A protein surface that mixes hydrocarbon with charge poses a double problem: a partner must cover the nonpolar parts without stripping water from charged groups it cannot pair. The site considered here, on the major capsid protein of a phage from Verrucomicrobiota, is such a surface, largely helical, with alanine and leucine lying among lysines and aspartates.

The target sequence, possibly one domain of the protein, is: MNPNTLKQIEKDIAALAKTLFKQFAKQAEADGKAFLETTKAQTEEWLQELAAGEISEKNFESLVRGERDLAEMTALKQAGLAQVSIDTFTRGVIDIIVNAALAAI

The starting design, a 75-residue minibinder, is: SEDEEARQNLINFVLRVARLLIAENGELTEDELRDIIEDAMEVYIDLPDSPDYLKNLTKEEFEEIADIILDELLQ

A model of the two together, with the target as the first chain:
Amino acid sequence: MNPNTLKQIEKDIAALAKTLFKQFAKQAEADGKAFLETTKAQTEEWLQELAAGEISEKNFESLVRGERDLAEMTALKQAGLAQVSIDTFTRGVIDIIVNAALAAI
Amino acid sequence: SEDEEARQNLINFVLRVARLLIAENGELTEDELRDIIEDAMEVYIDLPDSPDYLKNLTKEEFEEIADIILDELLQ
């Protein structure tokens, strides 16, 4: 992914973290950015396949959303946040990544 | 324009937050939705790299954008 797309994703992750968690926003931002770092290489490979016509946009979205299982969210778990809140944040981070990646092509 | 892009980016972010919270919490009152909308707008506007257009919104412009978002959610 190009640097401008990654900057927009990180900005949106920071904003989501602050909105959803307030006093735990720093933990959420760190977890969201760690998830982005873990997943960005594979997401870029799938984006290249989409651009080459090898997979559909729907298939790309499904593949990226499947990366939810890679989300550790360690800082939020250590802070004692409810799993439903962590899952909501994880879903939001994936939405940010998918939408930003598709907008960039 | 850059201002229209900044405005749309703000709207899209706030819609994403609101839809996540609606899915998590079920039906929310109109007052609760407005609180969510305005809180998310303030967070986005106050980001260090937020465009000057967003940082300089008047109270009236801020409320107009919040009304647009609320109307979209209530459709």

All structures and binding outcomes described here are computed, not measured. Each variant is made from, and compared with, the best design so far, and every mutation is in the binder.

Initially, the binder's first helix lays Phe13 against target Ala15 and Leu16, Leu20 against target Arg91 and Gly92, and Glu24 against target Thr88. Its second helix brings Val43 to target Ala15 and Lys18, and Asp39 into a salt bridge with target Lys22.

Predicted affinity following Leu21Lys turns out higher. The leucine, in the first helix, rests on target Leu20, whereas the lysine only grazes it. The binder's Val43 and Tyr44 also lose some packing, so the contacts do not explain the gain. Lys21 is carried forward.

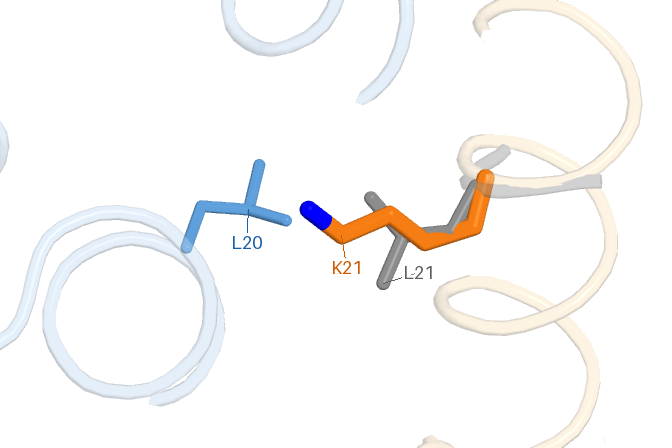
Leu21Lys beside target Leu20, with the old side chain gray, the new one orange and target residues blue. Each close-up shows one of several predicted models, with close polar atoms joined by dashes; some don't hold up in repeat predictions, and the text doesn't count them.

With Leu20Met/Val43Ile, modelled affinity decreases. Methionine keeps contact with target Thr88 but trades Arg91 and Gly92 for the target's Leu16 and Leu20, while isoleucine meets target Lys18 and Thr19 as valine does. The binder's Glu24 loses its hydrogen bond and Asp39 its salt bridge, which may outweigh a new hydrogen bond from Asn9 to target Gln8.

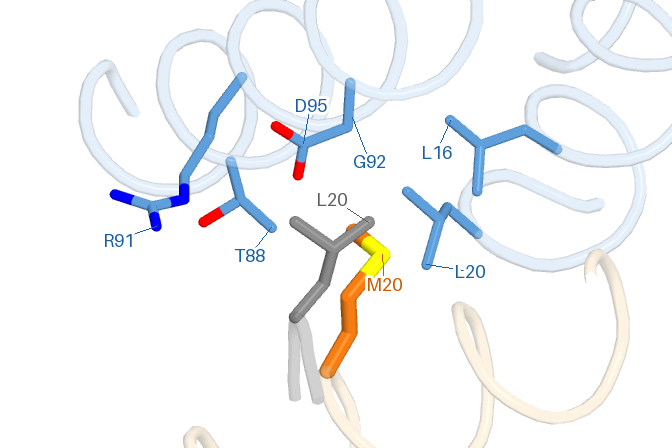
Leu20Met with target Leu16, Leu20, Thr88, Arg91 and Gly92.

Lys21Val/Leu28Phe/Thr29Ser, set against the best design so far, leaves a large predicted advantage with the latter. Valine only brushes target Leu20, and loop positions 28 and 29 make no lasting contact before or after. The hydrogen bond from Glu24 to target Thr88 disappears, suggesting an indirect disturbance.

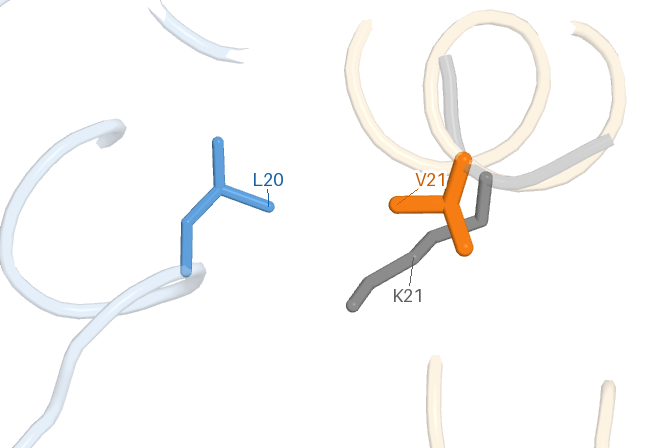
Lys21Val beside target Leu20.

The Glu24Leu variant's affinity is estimated to be much lower. Glutamate, in the first helix, packs against target Thr88 and hydrogen-bonds to it. Leucine has no polar side-chain group and settles against target Val84, apparently a poor exchange in this arrangement.

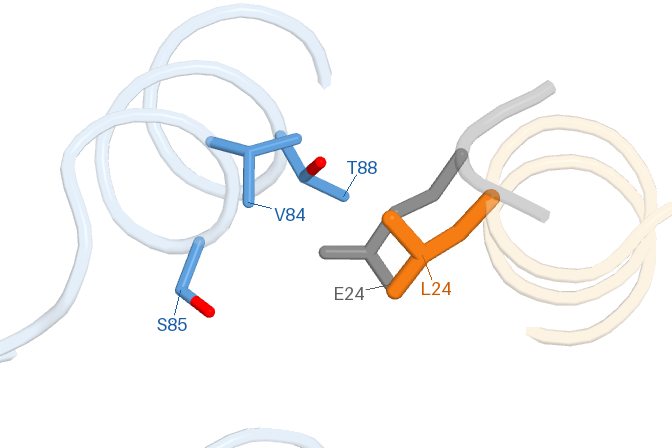
Glu24Leu with target Val84, Ser85 and Thr88.

Glu24Asp/Tyr44Phe reads as a large loss for predicted binding. No reliable placement of the binder emerges, so its new contacts are unknown. Aspartate may be too short to reach target Thr88, but Tyr44, which skims target Gln8, Lys11, Asp12 and Ala15, loses its hydroxyl at the same time.

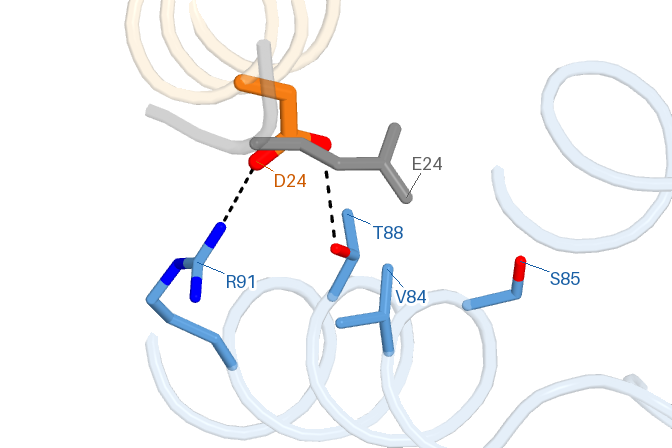
Glu24Asp with target Val84, Ser85, Thr88 and Arg91.

Computed affinity following Val43Ile/Tyr44Phe turns out much lower. Isoleucine preserves the packing against target Lys18 and Thr19, while phenylalanine lacks even the tyrosine's light touch. Two large losses now share Tyr44Phe, which casts suspicion on it without isolating it.

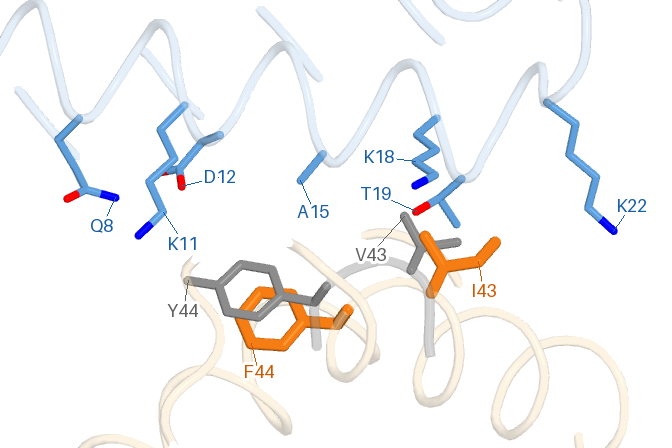
Val43Ile/Tyr44Phe with target Lys11, Ala15, Lys18 and Thr19.

With Asp35Glu/Leu47Phe/Ser50Glu, predicted affinity increases. In the loop after the second helix, Phe47 covers target Ala14 as well as the Ala15 that leucine reaches, and Glu50 forms a salt bridge with target Lys11 where serine has no steady partner. Position 35 stays unengaged. Broader nonpolar cover and charge pairing are both plausible causes, and all three mutations are retained.

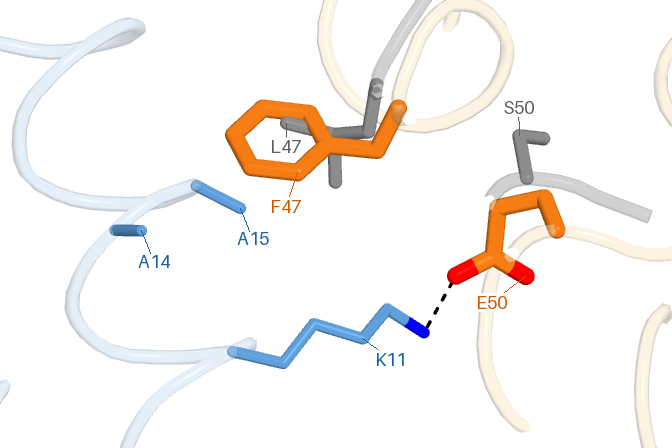
Leu47Phe/Ser50Glu with target Lys11, Ala14 and Ala15.

Lys21Val/Asn25Glu yields a large computed advantage to the best design so far. Valine again scarcely meets target Leu20, and position 25 makes no stable contact as either residue. Val43 even gains packing on target Ala15, so the contacts leave this loss unexplained.

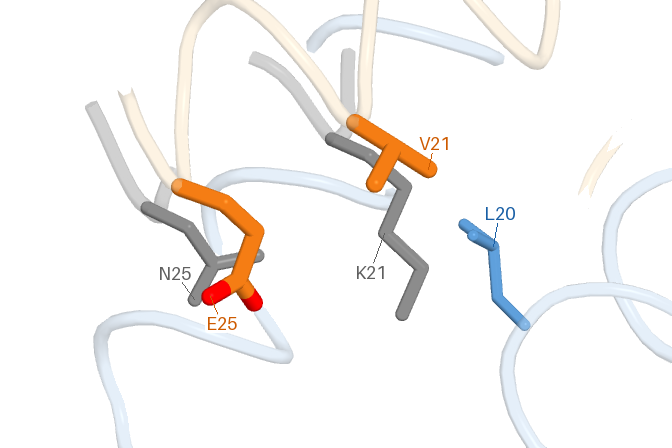
Lys21Val/Asn25Glu near target Leu20.

The Glu24Lys/Val43Pro variant's affinity is estimated to be far lower, and its position on the target is uncertain. Lysine replaces a carboxylate that now hydrogen-bonds to both target Ser85 and Thr88. Proline, lacking a backbone NH, could distort the second helix where it meets target Lys18. Either might be responsible.

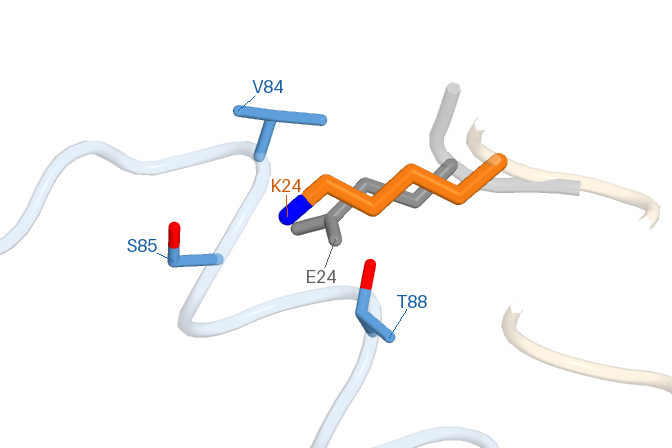
Glu24Lys with target Val84, Ser85 and Thr88.

Phe13Ile/Tyr44Asp amounts to a heavy loss for modelled binding, with no dependable bound arrangement. Two aromatic rings go together, one from target Ala15 and Leu16, the other from target Lys11. The smaller replacements probably cover these surfaces less well.

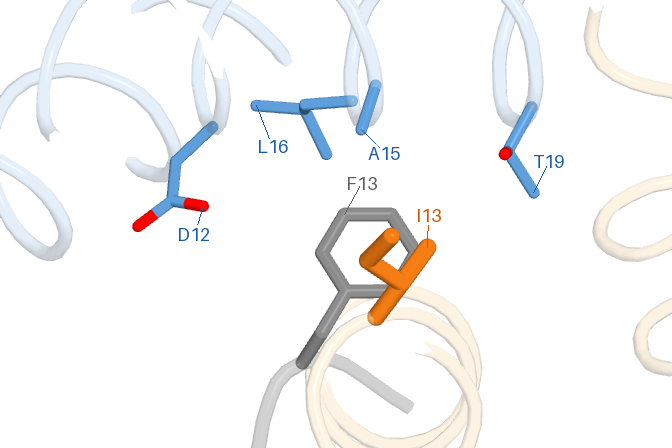
Phe13Ile with target Asp12, Ala15, Leu16 and Thr19.

Predicted affinity following Glu24Leu, now in the design with the altered loop, turns out much lower. Leucine again lies against target Val84, forfeiting the hydrogen bonds to target Ser85 and Thr88, and Asp39 loses its salt bridge to target Lys22. With the binder seated this way, the glutamate's polar contacts appear important.

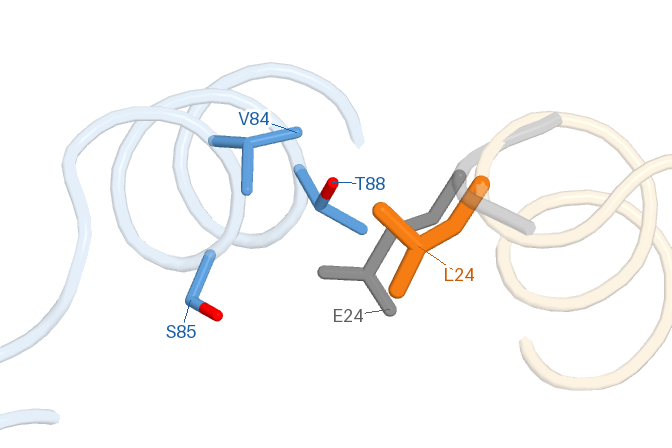
Glu24Leu with target Val84, Ser85 and Thr88.

With Glu24Asp/Ala40Ser/Val43Leu, computed affinity decreases sharply, and the binder cannot be placed with confidence. The variant shortens the acid serving target Ser85 and Thr88, adds a hydroxyl near target Thr19, and enlarges the side chain at target Lys18. Their effects cannot be separated.

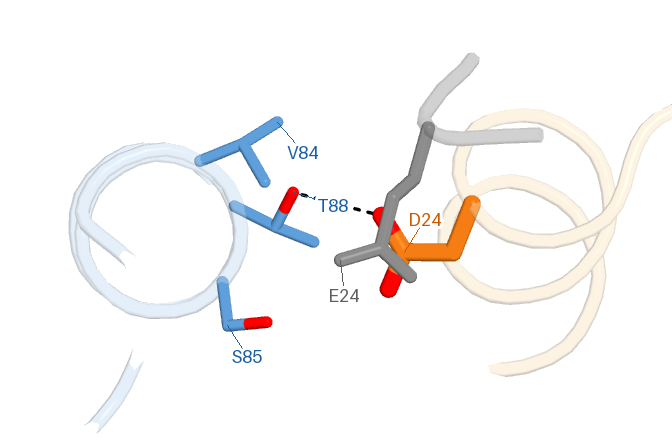
Glu24Asp with target Val84, Ser85 and Thr88.

In the comparison with Lys21Tyr/Ala40Leu, the predicted advantage lies heavily with the best design so far. Both larger side chains find partners, Tyr21 at target Thr19 and Leu20, and Leu40 at target Ala15, but the binder shifts. Phe13, Arg16 and Val17 leave target Leu16, Ile96 and Thr19 for Lys11 and Asp12. The added bulk may force a poorer overall fit.

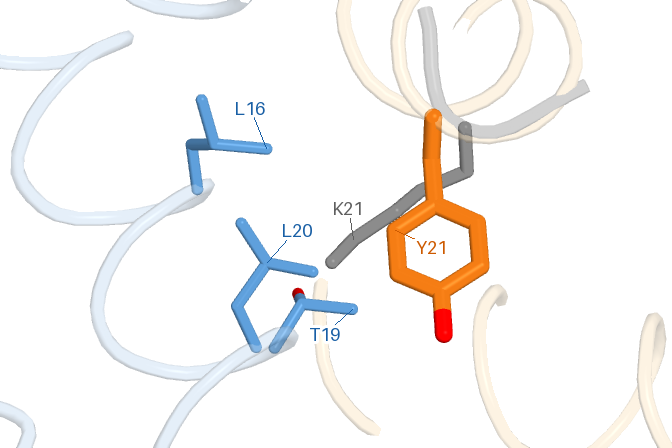
Lys21Tyr with target Leu16, Thr19 and Leu20, the old binder laid onto the new pose.

The Leu20Val/Asp39Ile/Val43Asp variant's affinity is estimated to be much lower, and no trustworthy complex results. It shrinks the side chain lying on target Thr88, Arg91 and Gly92, removes the acid paired with target Lys22, and puts a charge where valine packs against target Lys18. Each could contribute.

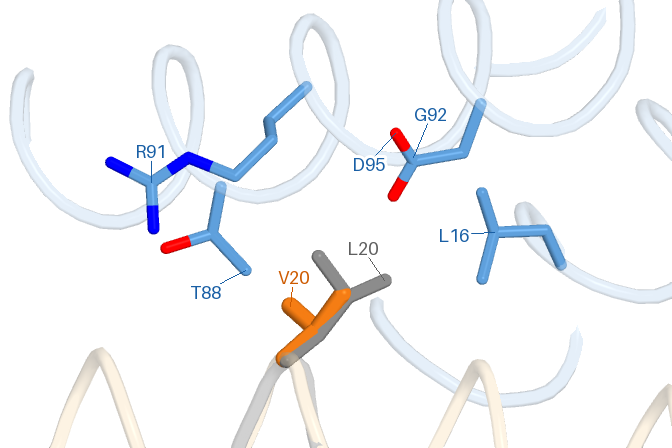
Leu20Val with target Thr88, Arg91 and Gly92, the variant laid onto the earlier design's pose.

Lys21Val/Glu24Leu counts as a large gain for predicted binding. The binder shifts, and Leu24, giving up the glutamate's hydrogen bonds, packs against target Thr88, Arg91 and Gly92, with a backbone hydrogen bond to Arg91. Val21 lightly touches target Leu16, Thr19 and Leu20. Phe13 moves to target Lys11 and Asp12, and Arg16 leaves target Ile96 to pair with Asp12.

Glu24Leu alone lowers predicted affinity, as does Lys21Val in other combinations, so the two seem to cooperate: the compact valine may permit a seating in which leucine finds a better surface. Both are carried forward.

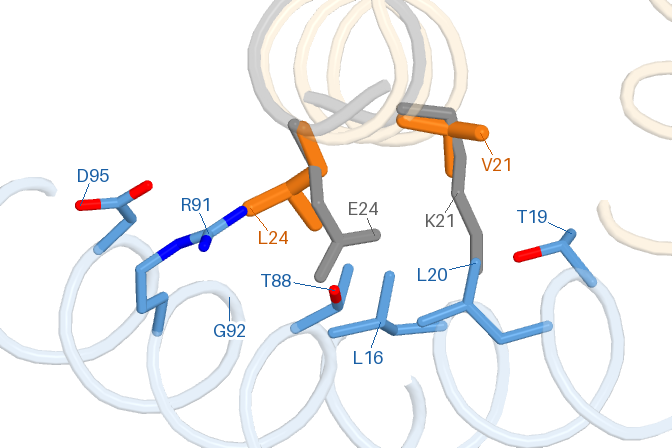
Lys21Val/Glu24Leu with target Leu16, Thr19, Leu20, Thr88, Arg91 and Gly92, the old binder laid onto the new pose.

Modelled affinity following Val43Met/Phe47Gln turns out far lower. Methionine keeps valine's contacts with target Ala14, Ala15 and Lys18. Glutamine hydrogen-bonds to target Lys11 but abandons Ala14, and the binder's Asp49 loses its salt bridge to Lys11. The new hydrogen bond seems inadequate compensation, although methionine may share the blame.

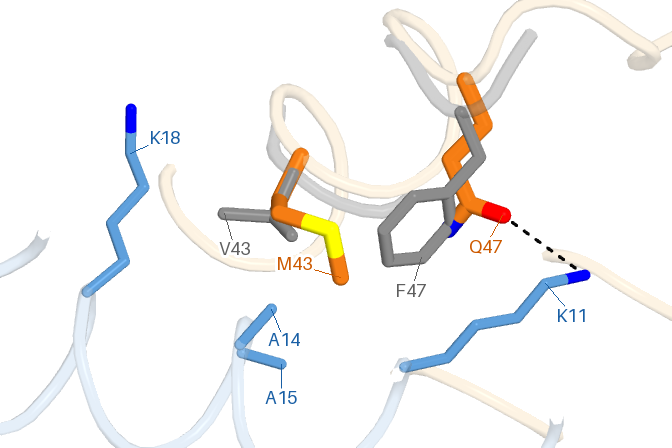
Val43Met/Phe47Gln with target Lys11, Ala14, Ala15 and Lys18.

With Val43Asp, predicted affinity decreases steeply. Aspartate gains a salt bridge to target Lys18 but no longer packs against target Ala14 and Ala15, and the binder's Glu35 and Asp39 lose packing too. This single mutation suggests that covering the alanines' methyl groups is worth more here than an extra ion pair.

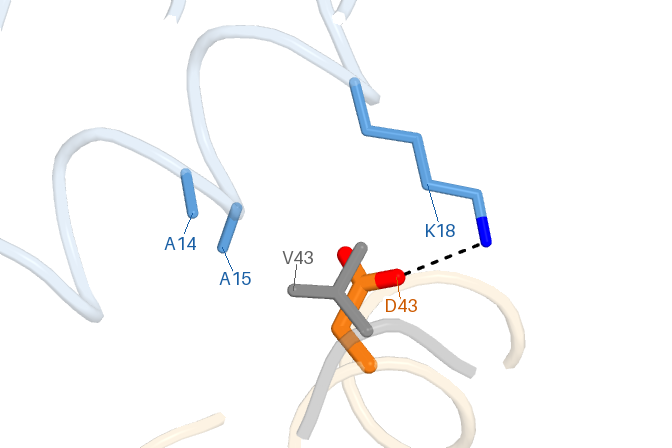
Val43Asp with target Ala14, Ala15 and Lys18.

The best design overall carries Leu21Val/Glu24Leu/Asp35Glu/Leu47Phe/Ser50Glu relative to the start. It is predicted to bind far better, with a confidently modelled interface.

Its sequence is: SEDEEARQNLINFVLRVARLVIALNGELTEDELREIIEDAMEVYIDFPDEPDYLKNLTKEEFEEIADIILDELLQ

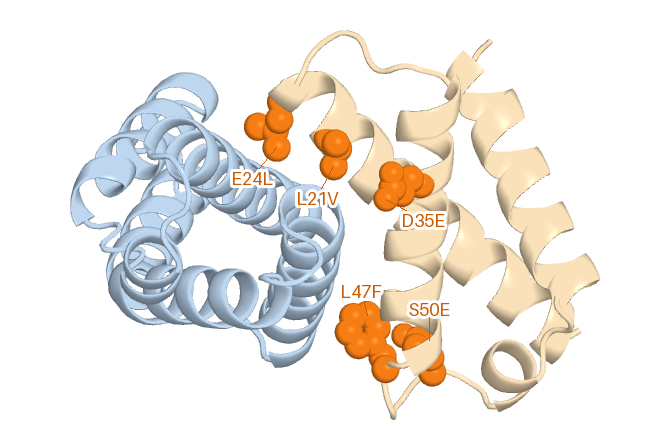
The final complex, with the target pale blue, the binder pale orange and side chains that differ from the start as orange spheres.

The predictions favor a nonpolar center bordered by paired charges. On the binder's first helix, Phe13 and Val17 cover target Ala15, Leu20 meets target Leu16, Asp95 and Ile96, and Leu24, accompanied by Val21, lies across target Thr88, Arg91 and Gly92. A compact hydrophobe at binder position 43 and an aromatic ring at 47 suit the patch around target Ala14. At the border, binder acids at 35 and 39 pair with target Lys22, those at 49 and 50 pair with target Lys11 (Asp49 also reaching Lys7), and Arg16 answers target Asp12.

The predictions disfavor an acid at binder position 43, even one that forms a salt bridge, and leucine at 24 while Lys21 remains. Less certainly, because the mutations come in groups, they discourage added bulk at both 21 and 40, a polar residue at 47, and replacement of Phe13, Leu20 or Tyr44. Positions 21 and 24 are best chosen together, since the side chain favored at 24 appears to depend on how the binder sits.